# Changing a nanobody against a plasmid maintenance system killer protein

The target is the plasmid maintenance system killer protein from Gemmatimonadaceae.

Target sequence: MELHSFRHKALERFYRRGSDRGLPAHSADKLRNQLAFLESMSDPRELKTPVLRWKAHQLSGERAGTWALSVTANWRLTFTVDDRGRDIRVHQGHE

Starting nanobody, numbered sequentially along the chain: QVQLVESGGGLVQPGGSLRLSCAASGFTISVGNTAWFRQAPGKEREGVSWLNGNDGTTTYVDSVKDRFTISRHNANNTVYLQMNMLKPEDTAIYYCAARGGFKPRTDPSDYDYWGQGTQVTVSS

Folding the sequences together gives this model.
């Protein structure tokens, strides 16, 4: 899937240019693997494979349909998928 | 802003060696994906070698395999292409390129950042 846009500036810099400035300490390798997987996957439900250990789930309430992945104990990678299920908007990474 | 600057090109005899350098600013070589491409006169730009930032693996087009080695020096934020046993068919403009994102890609259209190129000429 294509990572269309980022609402989180530090994640955008990391994705586009590799800078880990503004990311949680020791999170860069895990975030790189997660973003690479989002790029490669055909369906977000692939993230629910237990071997990944990312605790992938969809949020409820005001953010219903937003996906969340655990990065650290207090930091999550969140995203939405567009209407056609092809493009990803990366959102907030903090809880 | 990302800037890639190639150097080390020149004229060399068949069987000779050259080392190309690509100094990057605004792009982190130790994390992101980088590659070398080349374009011979009258031909389309083609891939030569790729360095996967995610796991550090390297790949090569078959015609340069075992002759060329891509590497990086993270402290200098620089990518290298060591070219050995050079042949006349290696004559081209060589480009350093980098892409945003972490999934490896091989096609030139998937690369976001490009250097100006450095000429390599292999002739008697």
């Amino acid at each position: 899937m294509e990572l269309h846009s980022f609402r989180h500036k530090a994640l955008e810099r990391f994705y586009r240019r590799g800078s880990d400035r503004g990311l949680p300490a020791h999170s860069a390798d895990k975030l790189r693997n997660q973003l690479a997987f989002l790029e490669s996957m055909s369906d977000p439900r692939e993230l629910k494979t237990p071997v990944l250990r990312w605790k992938a789930h969809q949020l409820s309430g005001e953010r219903a349909g937003t996906w969340a992945l655990s990065v650290t104990a207090n930091w999550r990678l969140t995203f939405t998928v567009d209407d056609r299920g092809r493009d990803i908007r990366v959102h907030q990474g903090h809880e | 802003q990302v800037q890639l600057v190639e150097s080390g090109g020149g004229l060399v005899q068949p069987g000779g060696s050259l080392r190309l350098s690509c100094a990057a600013s605004g792009f982190t070589i130790s994390v992101g994906n980088t590659a070398w491409f080349r374009q011979a006169p009258g031909k389309e730009r083609e891939g030569v070698s790729w360095l996967n930032g995610n796991d550090g693996t390297t790949t090569y087009v078959d015609s340069v395999k075992d002759r060329f080695t891509i590497s990086r020096h993270n402290a200098n934020n620089t990518v290298y292409l060591q070219m050995n046993m050079l042949k006349p068919e290696d004559t081209a403009i060589y480009y350093c390129a980098a892409r945003g994102g972490f999934k490896p890609r091989t096609d030139p259209s998937d690369y976001d950042y490009w250097g100006q190129g450095t000429q390599v000429t292999v002739s008697s």

Nothing here is measured: every structure and every outcome is a computed prediction.

## T58Q/K103R

The binder's T58, in CDR2, has no stable target contact, while K103, in CDR3, lies against the target's E39 and S40 and makes a backbone hydrogen bond to E39. Does T58Q/K103R make a weaker binder?

Not weaker, just about equivalent in the prediction, so the starting design remains the template. Q58 finds no steady partner, and R103 repeats the lysine's contacts, suggesting that either long, positive side chain suits this spot.

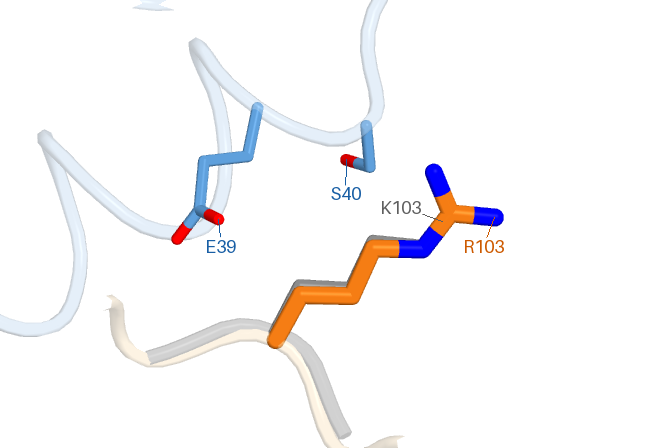
K103R beside the target's E39 and S40, with the old side chain gray, the new one orange and target residues blue. Each close-up shows one of several predicted models, with close polar atoms joined by dashes; the discussion ignores those that don't recur across predictions.

## T28L/G101S

The binder's T28, in CDR1, hydrogen-bonds backbone to backbone with the target's R17 and touches G18. In CDR3, G101 bonds likewise with the target's Y15. Is T28L/G101S worse at binding than the template?

Yes, it is predicted to be worse. The mutant has no reliable placement on the target. Added bulk may disturb the close approach of the backbones at either site.

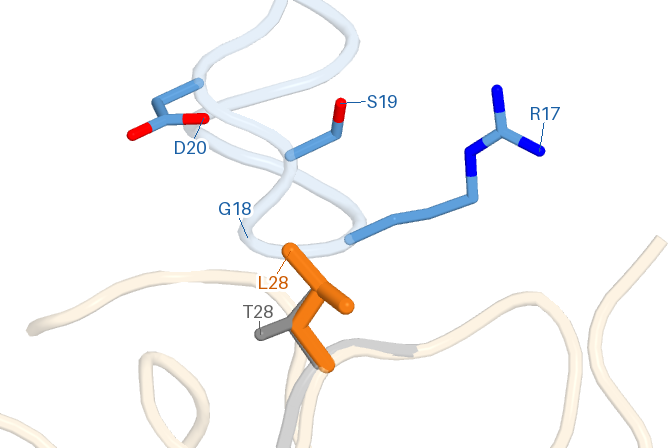
T28L laid onto the template's pose, near the target's R17, G18, S19 and D20.

## G100N/F102I

In CDR3, G100 grazes the target's Y15 and R16. The binder's F102 nestles among the target's F14, Y15, R32, L35 and A36, with a backbone hydrogen bond to E39. Should you prioritize G100N/F102I?

No, predicted binding falls sharply, and no dependable pose emerges. Isoleucine may fill the largely hydrophobic pocket less well than a flat ring, or asparagine may crowd the loop.

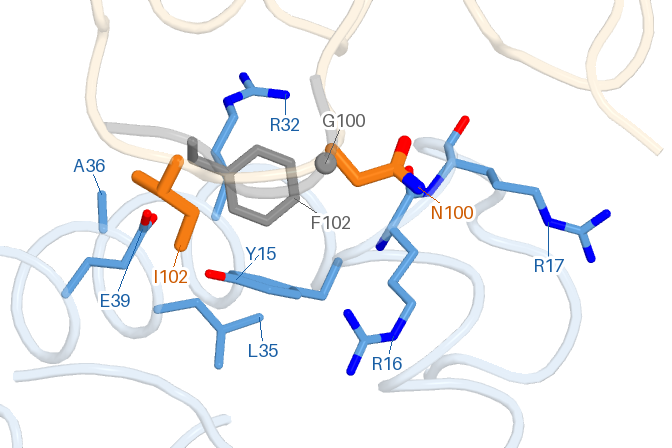
G100N/F102I laid onto the template's pose, near the target's Y15, R16, R32, L35 and A36.

## F27P/F102Y

The binder's F27, in CDR1, rests on the target's R17, while its F102 occupies the pocket just described. Is F27P/F102Y a good idea or a bad one for binding?

A bad one, with a large computed drop. The binder's position becomes uncertain. Proline could distort CDR1, and tyrosine could push a hydroxyl into greasy surroundings, but the pair cannot tell these apart.

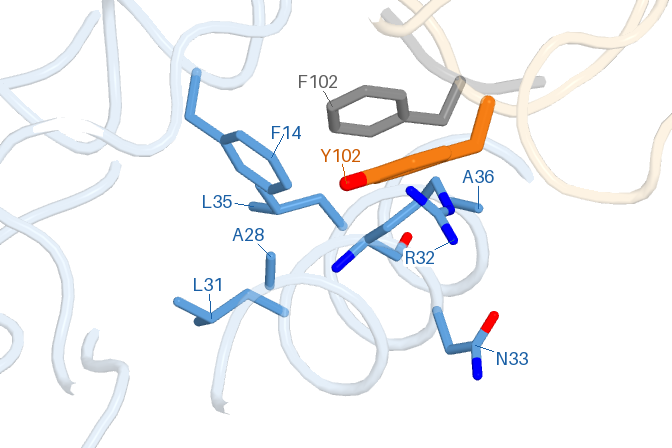
F102Y laid onto the template's pose, among the target's F14, L31, R32, L35 and A36.

## V31Y/K103R

V31, in CDR1, touches the target's F14 and G18, and the binder's K103 meets the target's E39 and S40. Does V31Y/K103R weaken or strengthen the grip?

It strengthens the predicted grip, and this mutant becomes the template. Y31 keeps the valine's contacts and also reaches the target's D20 and A28. R103 holds the target's E39 but not S40, and the binder's N54 gains a backbone hydrogen bond to the target's R32. The larger ring plausibly helps by covering more surface, though V31Y is not tested alone.

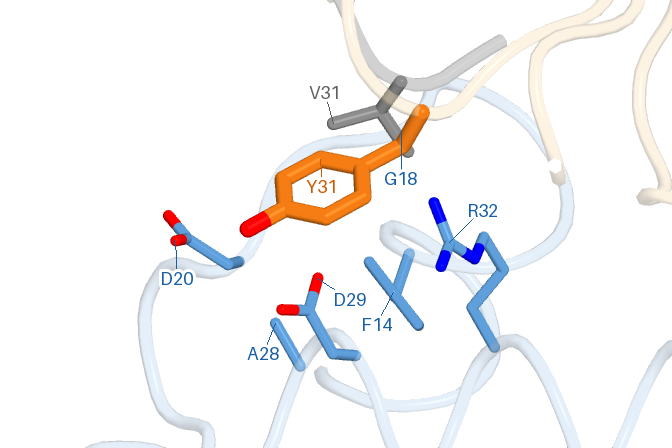
V31Y with the target's F14, G18, D20 and A28.

## Y31I/G101Y

The binder's Y31 now spans the target's F14, G18, D20 and A28, and its G101 still bonds to the backbone of the target's Y15. Might Y31I/G101Y make a weaker binder?

Yes, a far weaker one by prediction, with no trustworthy pose. Isoleucine lacks the ring's reach, and a tyrosine may not fit where glycine lies so close to the target.

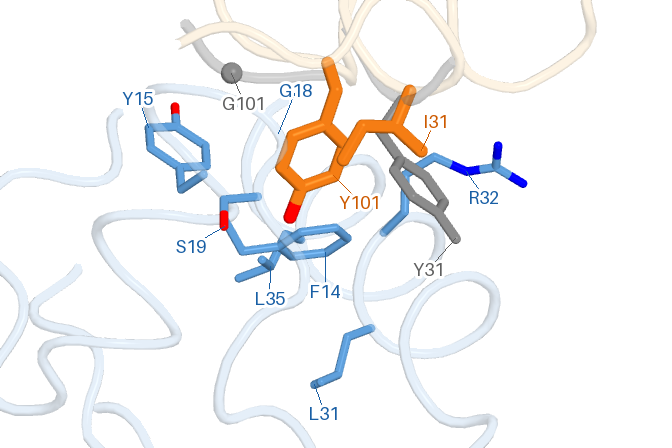
Y31I/G101Y laid onto the template's pose, near the target's F14, Y15, G18 and L35.

## F27K/R103K

The binder's F27 leans on the target's R17, and its R103 on the target's E39. Does F27K/R103K bind less well than the template?

Yes, modelled binding is much worse, and the placement is unsettled. Lysine at 103 has been tolerated before, so one possible explanation is that K27 replaces a ring with a positive charge beside the target's positive R17.

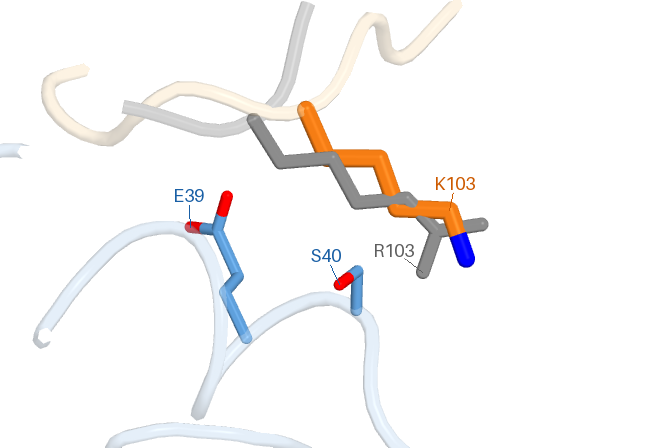
R103K beside the target's E39 and S40.

## G101Y/R103Y

The binder's G101 and R103 flank F102, making backbone hydrogen bonds to the target's Y15 and E39 respectively. Does G101Y/R103Y deserve priority among binders to make?

No, expected binding falls steeply, and the mutant cannot be placed with confidence. Bulky rings on both sides may keep F102 from seating, and a positive charge near the target's E39 also disappears.

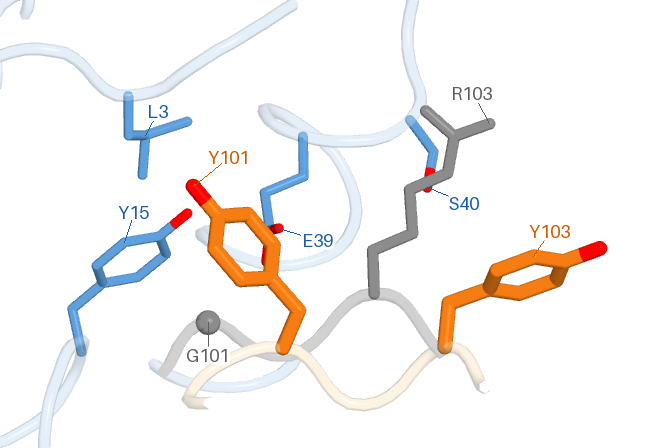
G101Y/R103Y laid onto the template's pose, near the target's L3, Y15, E39 and S40.

## N54Q/F102I

N54, in CDR2, has a backbone hydrogen bond to the target's R32, which also lines the pocket around the binder's F102. So, N54Q/F102I: good or bad for binding?

Bad, as predicted affinity drops a long way and no clear pose remains. Both mutants carrying F102I fare poorly, which hints that the pocket prefers phenylalanine, although each includes a second change.

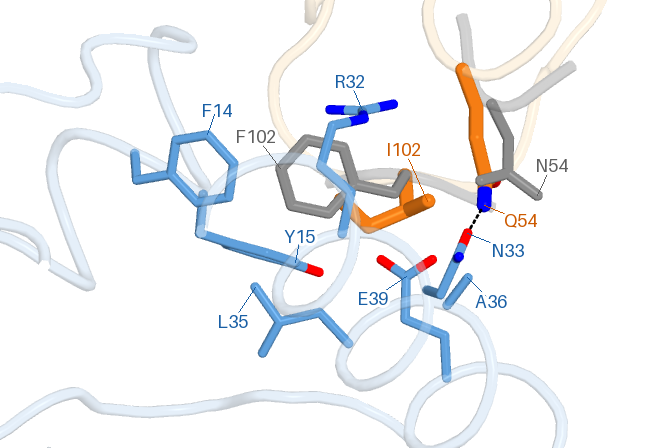
N54Q/F102I with the target's F14, Y15, R32, L35 and A36.

## G53K/G100V

G53, in CDR2, only brushes the target's R32, as the binder's G100 does the target's Y15 and R16. Would G53K/G100V loosen or tighten the hold?

It greatly loosens the computed hold, leaving the pose in doubt. Lysine may be repelled by the target's R32, and branched valine may prevent a loop shape that glycine allows.

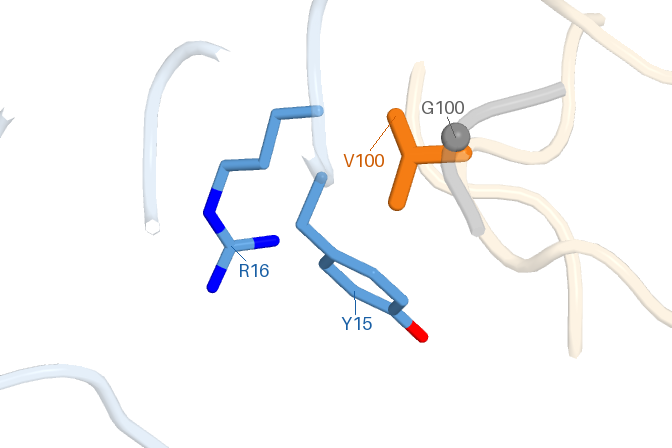
G100V beside the target's Y15 and R16.

## Y31T/N54D

The binder's Y31 covers the target's F14, G18, D20 and A28, while its N54 bonds to the target's R32. Is the binder any weaker with Y31T/N54D?

Yes, it is predicted to be weaker. T31 hydrogen-bonds to the backbone of the target's G18 but loses the ring's packing. D54 hardly meets the target's R32, despite their opposite charges. The new polar contact apparently cannot repay what the pair gives up.

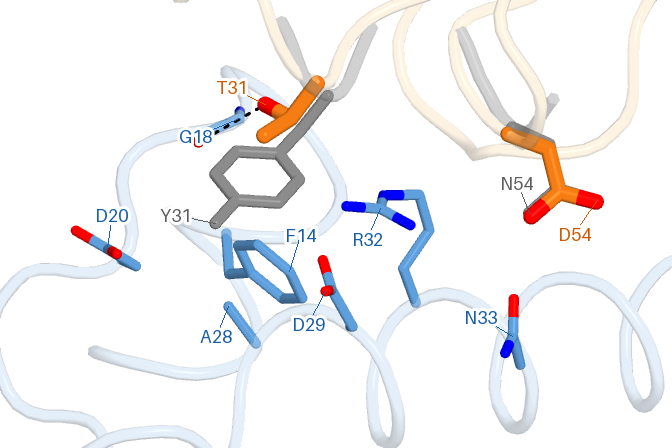
Y31T/N54D with the target's F14, G18, D20, A28 and R32.

## R99K/Y113V

In CDR3, R99 forms a salt bridge with the target's E39 in the starting design but only skims it in this template. The binder's Y113 hydrogen-bonds to the backbone of the target's R16. Is R99K/Y113V worse than the template?

Yes, far worse in predicted binding, with no convincing pose. Valine has neither tyrosine's length nor its hydroxyl, which may cost that bond, though K99 could also contribute.

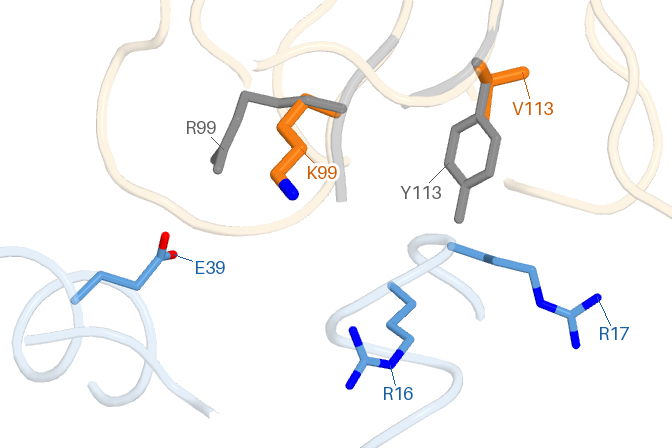
R99K/Y113V laid onto the template's pose, near the target's R16, R17 and E39.

## F27Y/R99G

The binder's F27 sits against the target's R17, and its R99 is in marginal contact with the target's E39. Should F27Y/R99G go high on your list?

Yes, predicted binding rises greatly, and this mutant becomes the template. Y27 still rests on the target's R17, and G99 has no lasting contact. Elsewhere, the binder's R105 gains a salt bridge with the target's E39, and its Y31 a hydrogen bond to the target's D20. In exchange, Y31 leaves the target's G18, and the binder's N54 and G101 lose their backbone bonds.

Removing the long arginine may let CDR3 resettle and bring R105 to the target's acidic side chain, but neither change can be credited alone.

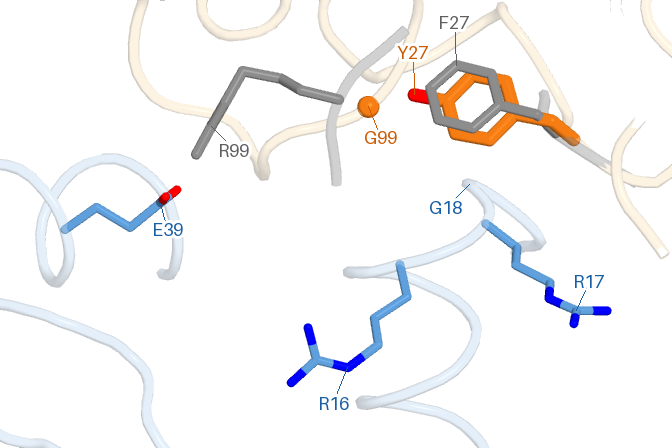
F27Y/R99G with the target's R16, R17, G18 and E39.

## Y31R/Y113N

The binder's Y31 lies on the target's F14, D20 and A28 and hydrogen-bonds to D20. Its Y113 bonds to the backbone of the target's R16. Is Y31R/Y113N a good move or a bad one?

A bad one: computed binding plunges, and the pose is unreliable. Arginine could in principle pair with the target's D20 but may pack less well than a ring, while asparagine may be too short to reach the target's R16.

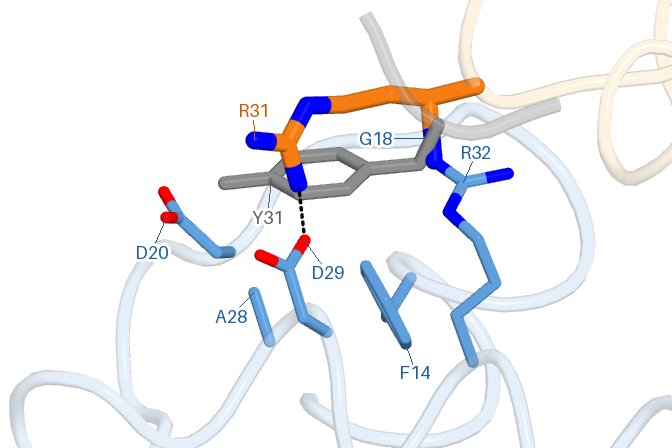
Y31R with the target's F14, G18, D20 and A28.

## Y27F/R105K

The binder's Y27 contacts the target's R17, and R105, in CDR3, forms the salt bridge with the target's E39. Does Y27F/R105K strengthen or weaken the grip?

It weakens the predicted grip severely. F27 still contacts the target's R17, but K105 scarcely reaches the target's E39. The binder's Y31 loses the target's D20, and its G53 loses a backbone bond to the target's R32, although its G101 regains the bond to the target's Y15. Arginine's longer, forked side chain may matter here, as may the hydroxyl of Y27.

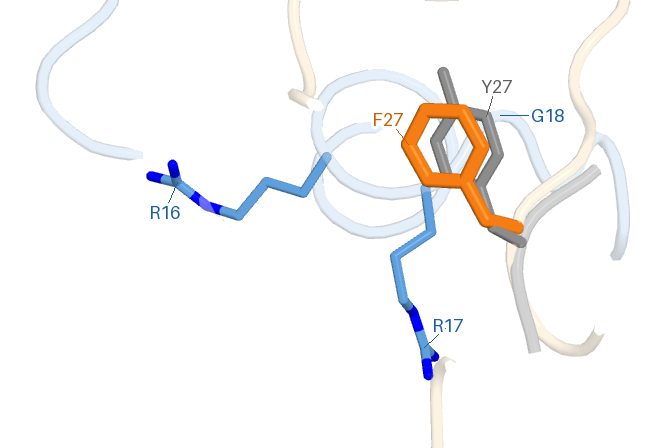
Y27F beside the target's R16, R17 and G18.

## Y27F/Y31V

In CDR1, Y27 meets the target's R17, and Y31 the target's F14, D20 and A28. Does restoring the starting residues with Y27F/Y31V make a weaker binder?

Yes, the prediction is much weaker, with no well-defined pose. Valine cannot supply the tyrosine's hydrogen bond. The starting design tolerates both residues, so the altered CDR3 may depend more on these tyrosines.

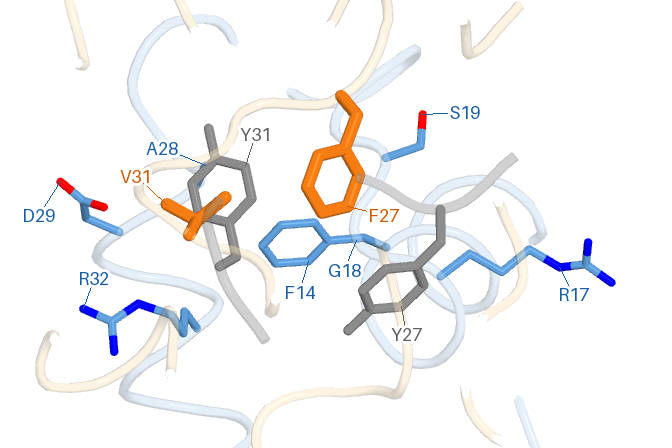
Y27F/Y31V with the target's F14, R17, G18 and A28.

## G101R/Y113H

The binder's G101 now only grazes the target's Y15 and E39, while its Y113 keeps the bond to the target's R16 backbone. Does G101R/Y113H bind worse than the template?

Yes, far worse as modelled, and its position is uncertain. Every mutant replacing G101 has lost ground, always alongside another change, suggesting little room there. Histidine may also fall short of the target's backbone.

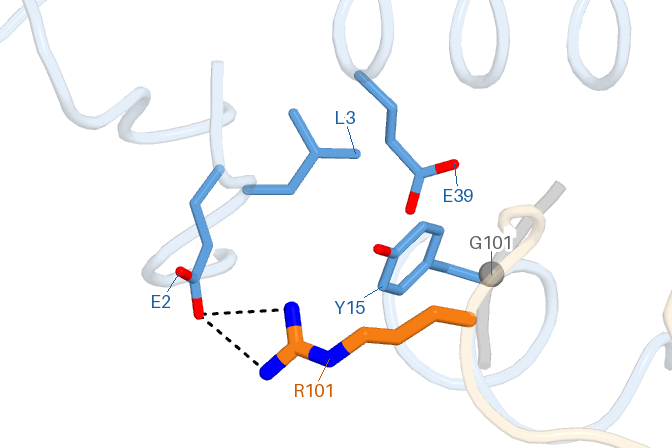
G101R near the target's E2, L3, Y15 and E39.

## T28S/R103K

The binder's T28 pairs backbones with the target's R17 and touches G18. Its R103 lies against the target's E39 and makes a backbone hydrogen bond to it. Is there reason to prioritize T28S/R103K?

No particular reason: predicted binding is essentially unchanged, and the template stays. S28 and K103 keep the same contacts, probably because backbone bonds survive a swap between similar side chains.

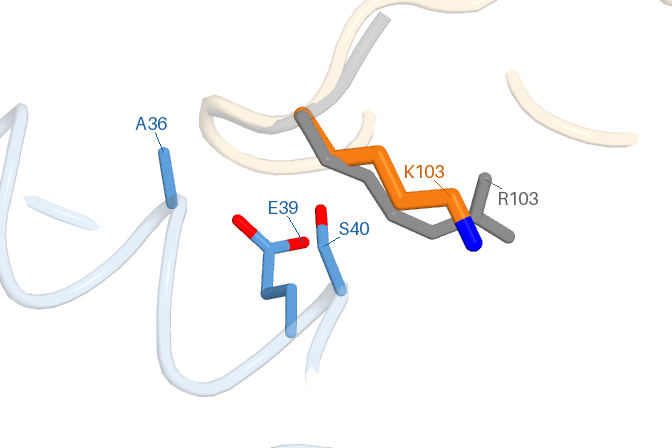
R103K with the target's A36, E39 and S40.

## What this target wants from a binder

The best design carries F27Y/V31Y/R99G/K103R. It is predicted to bind far better than the starting nanobody, and its interface is modelled with confidence.

Its sequence: QVQLVESGGGLVQPGGSLRLSCAASGYTISYGNTAWFRQAPGKEREGVSWLNGNDGTTTYVDSVKDRFTISRHNANNTVYLQMNMLKPEDTAIYYCAAGGGFRPRTDPSDYDYWGQGTQVTVSS

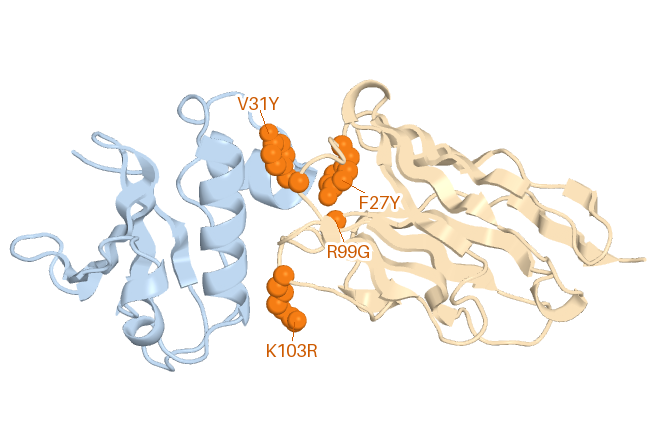
The whole final complex, with the target pale blue, the binder pale orange and the side chains that differ from the start as orange spheres.

The predictions favor a phenylalanine at binder position 102, seated among the target's F14, Y15, R32, L35 and A36. They favor tyrosines at 27, against the target's R17; at 31, covering the target's F14 and A28 and bonding to D20; and at 113, reaching the backbone of the target's R16. The target's E39 is best met by arginine at binder position 105, with arginine or lysine at 103. Threonine or serine at 28 preserves the backbone pairing with the target's R17, and glycines at 99 to 101 appear to give CDR3 the room it needs.

Because the changes come in pairs, these preferences are inferences. With that caution, the predictions argue against adding side chains at binder positions 100 and 101, replacing the interface rings, placing lysine at 27 or 53 beside the target's arginines, or assuming that lysine can stand in for the binder's R105.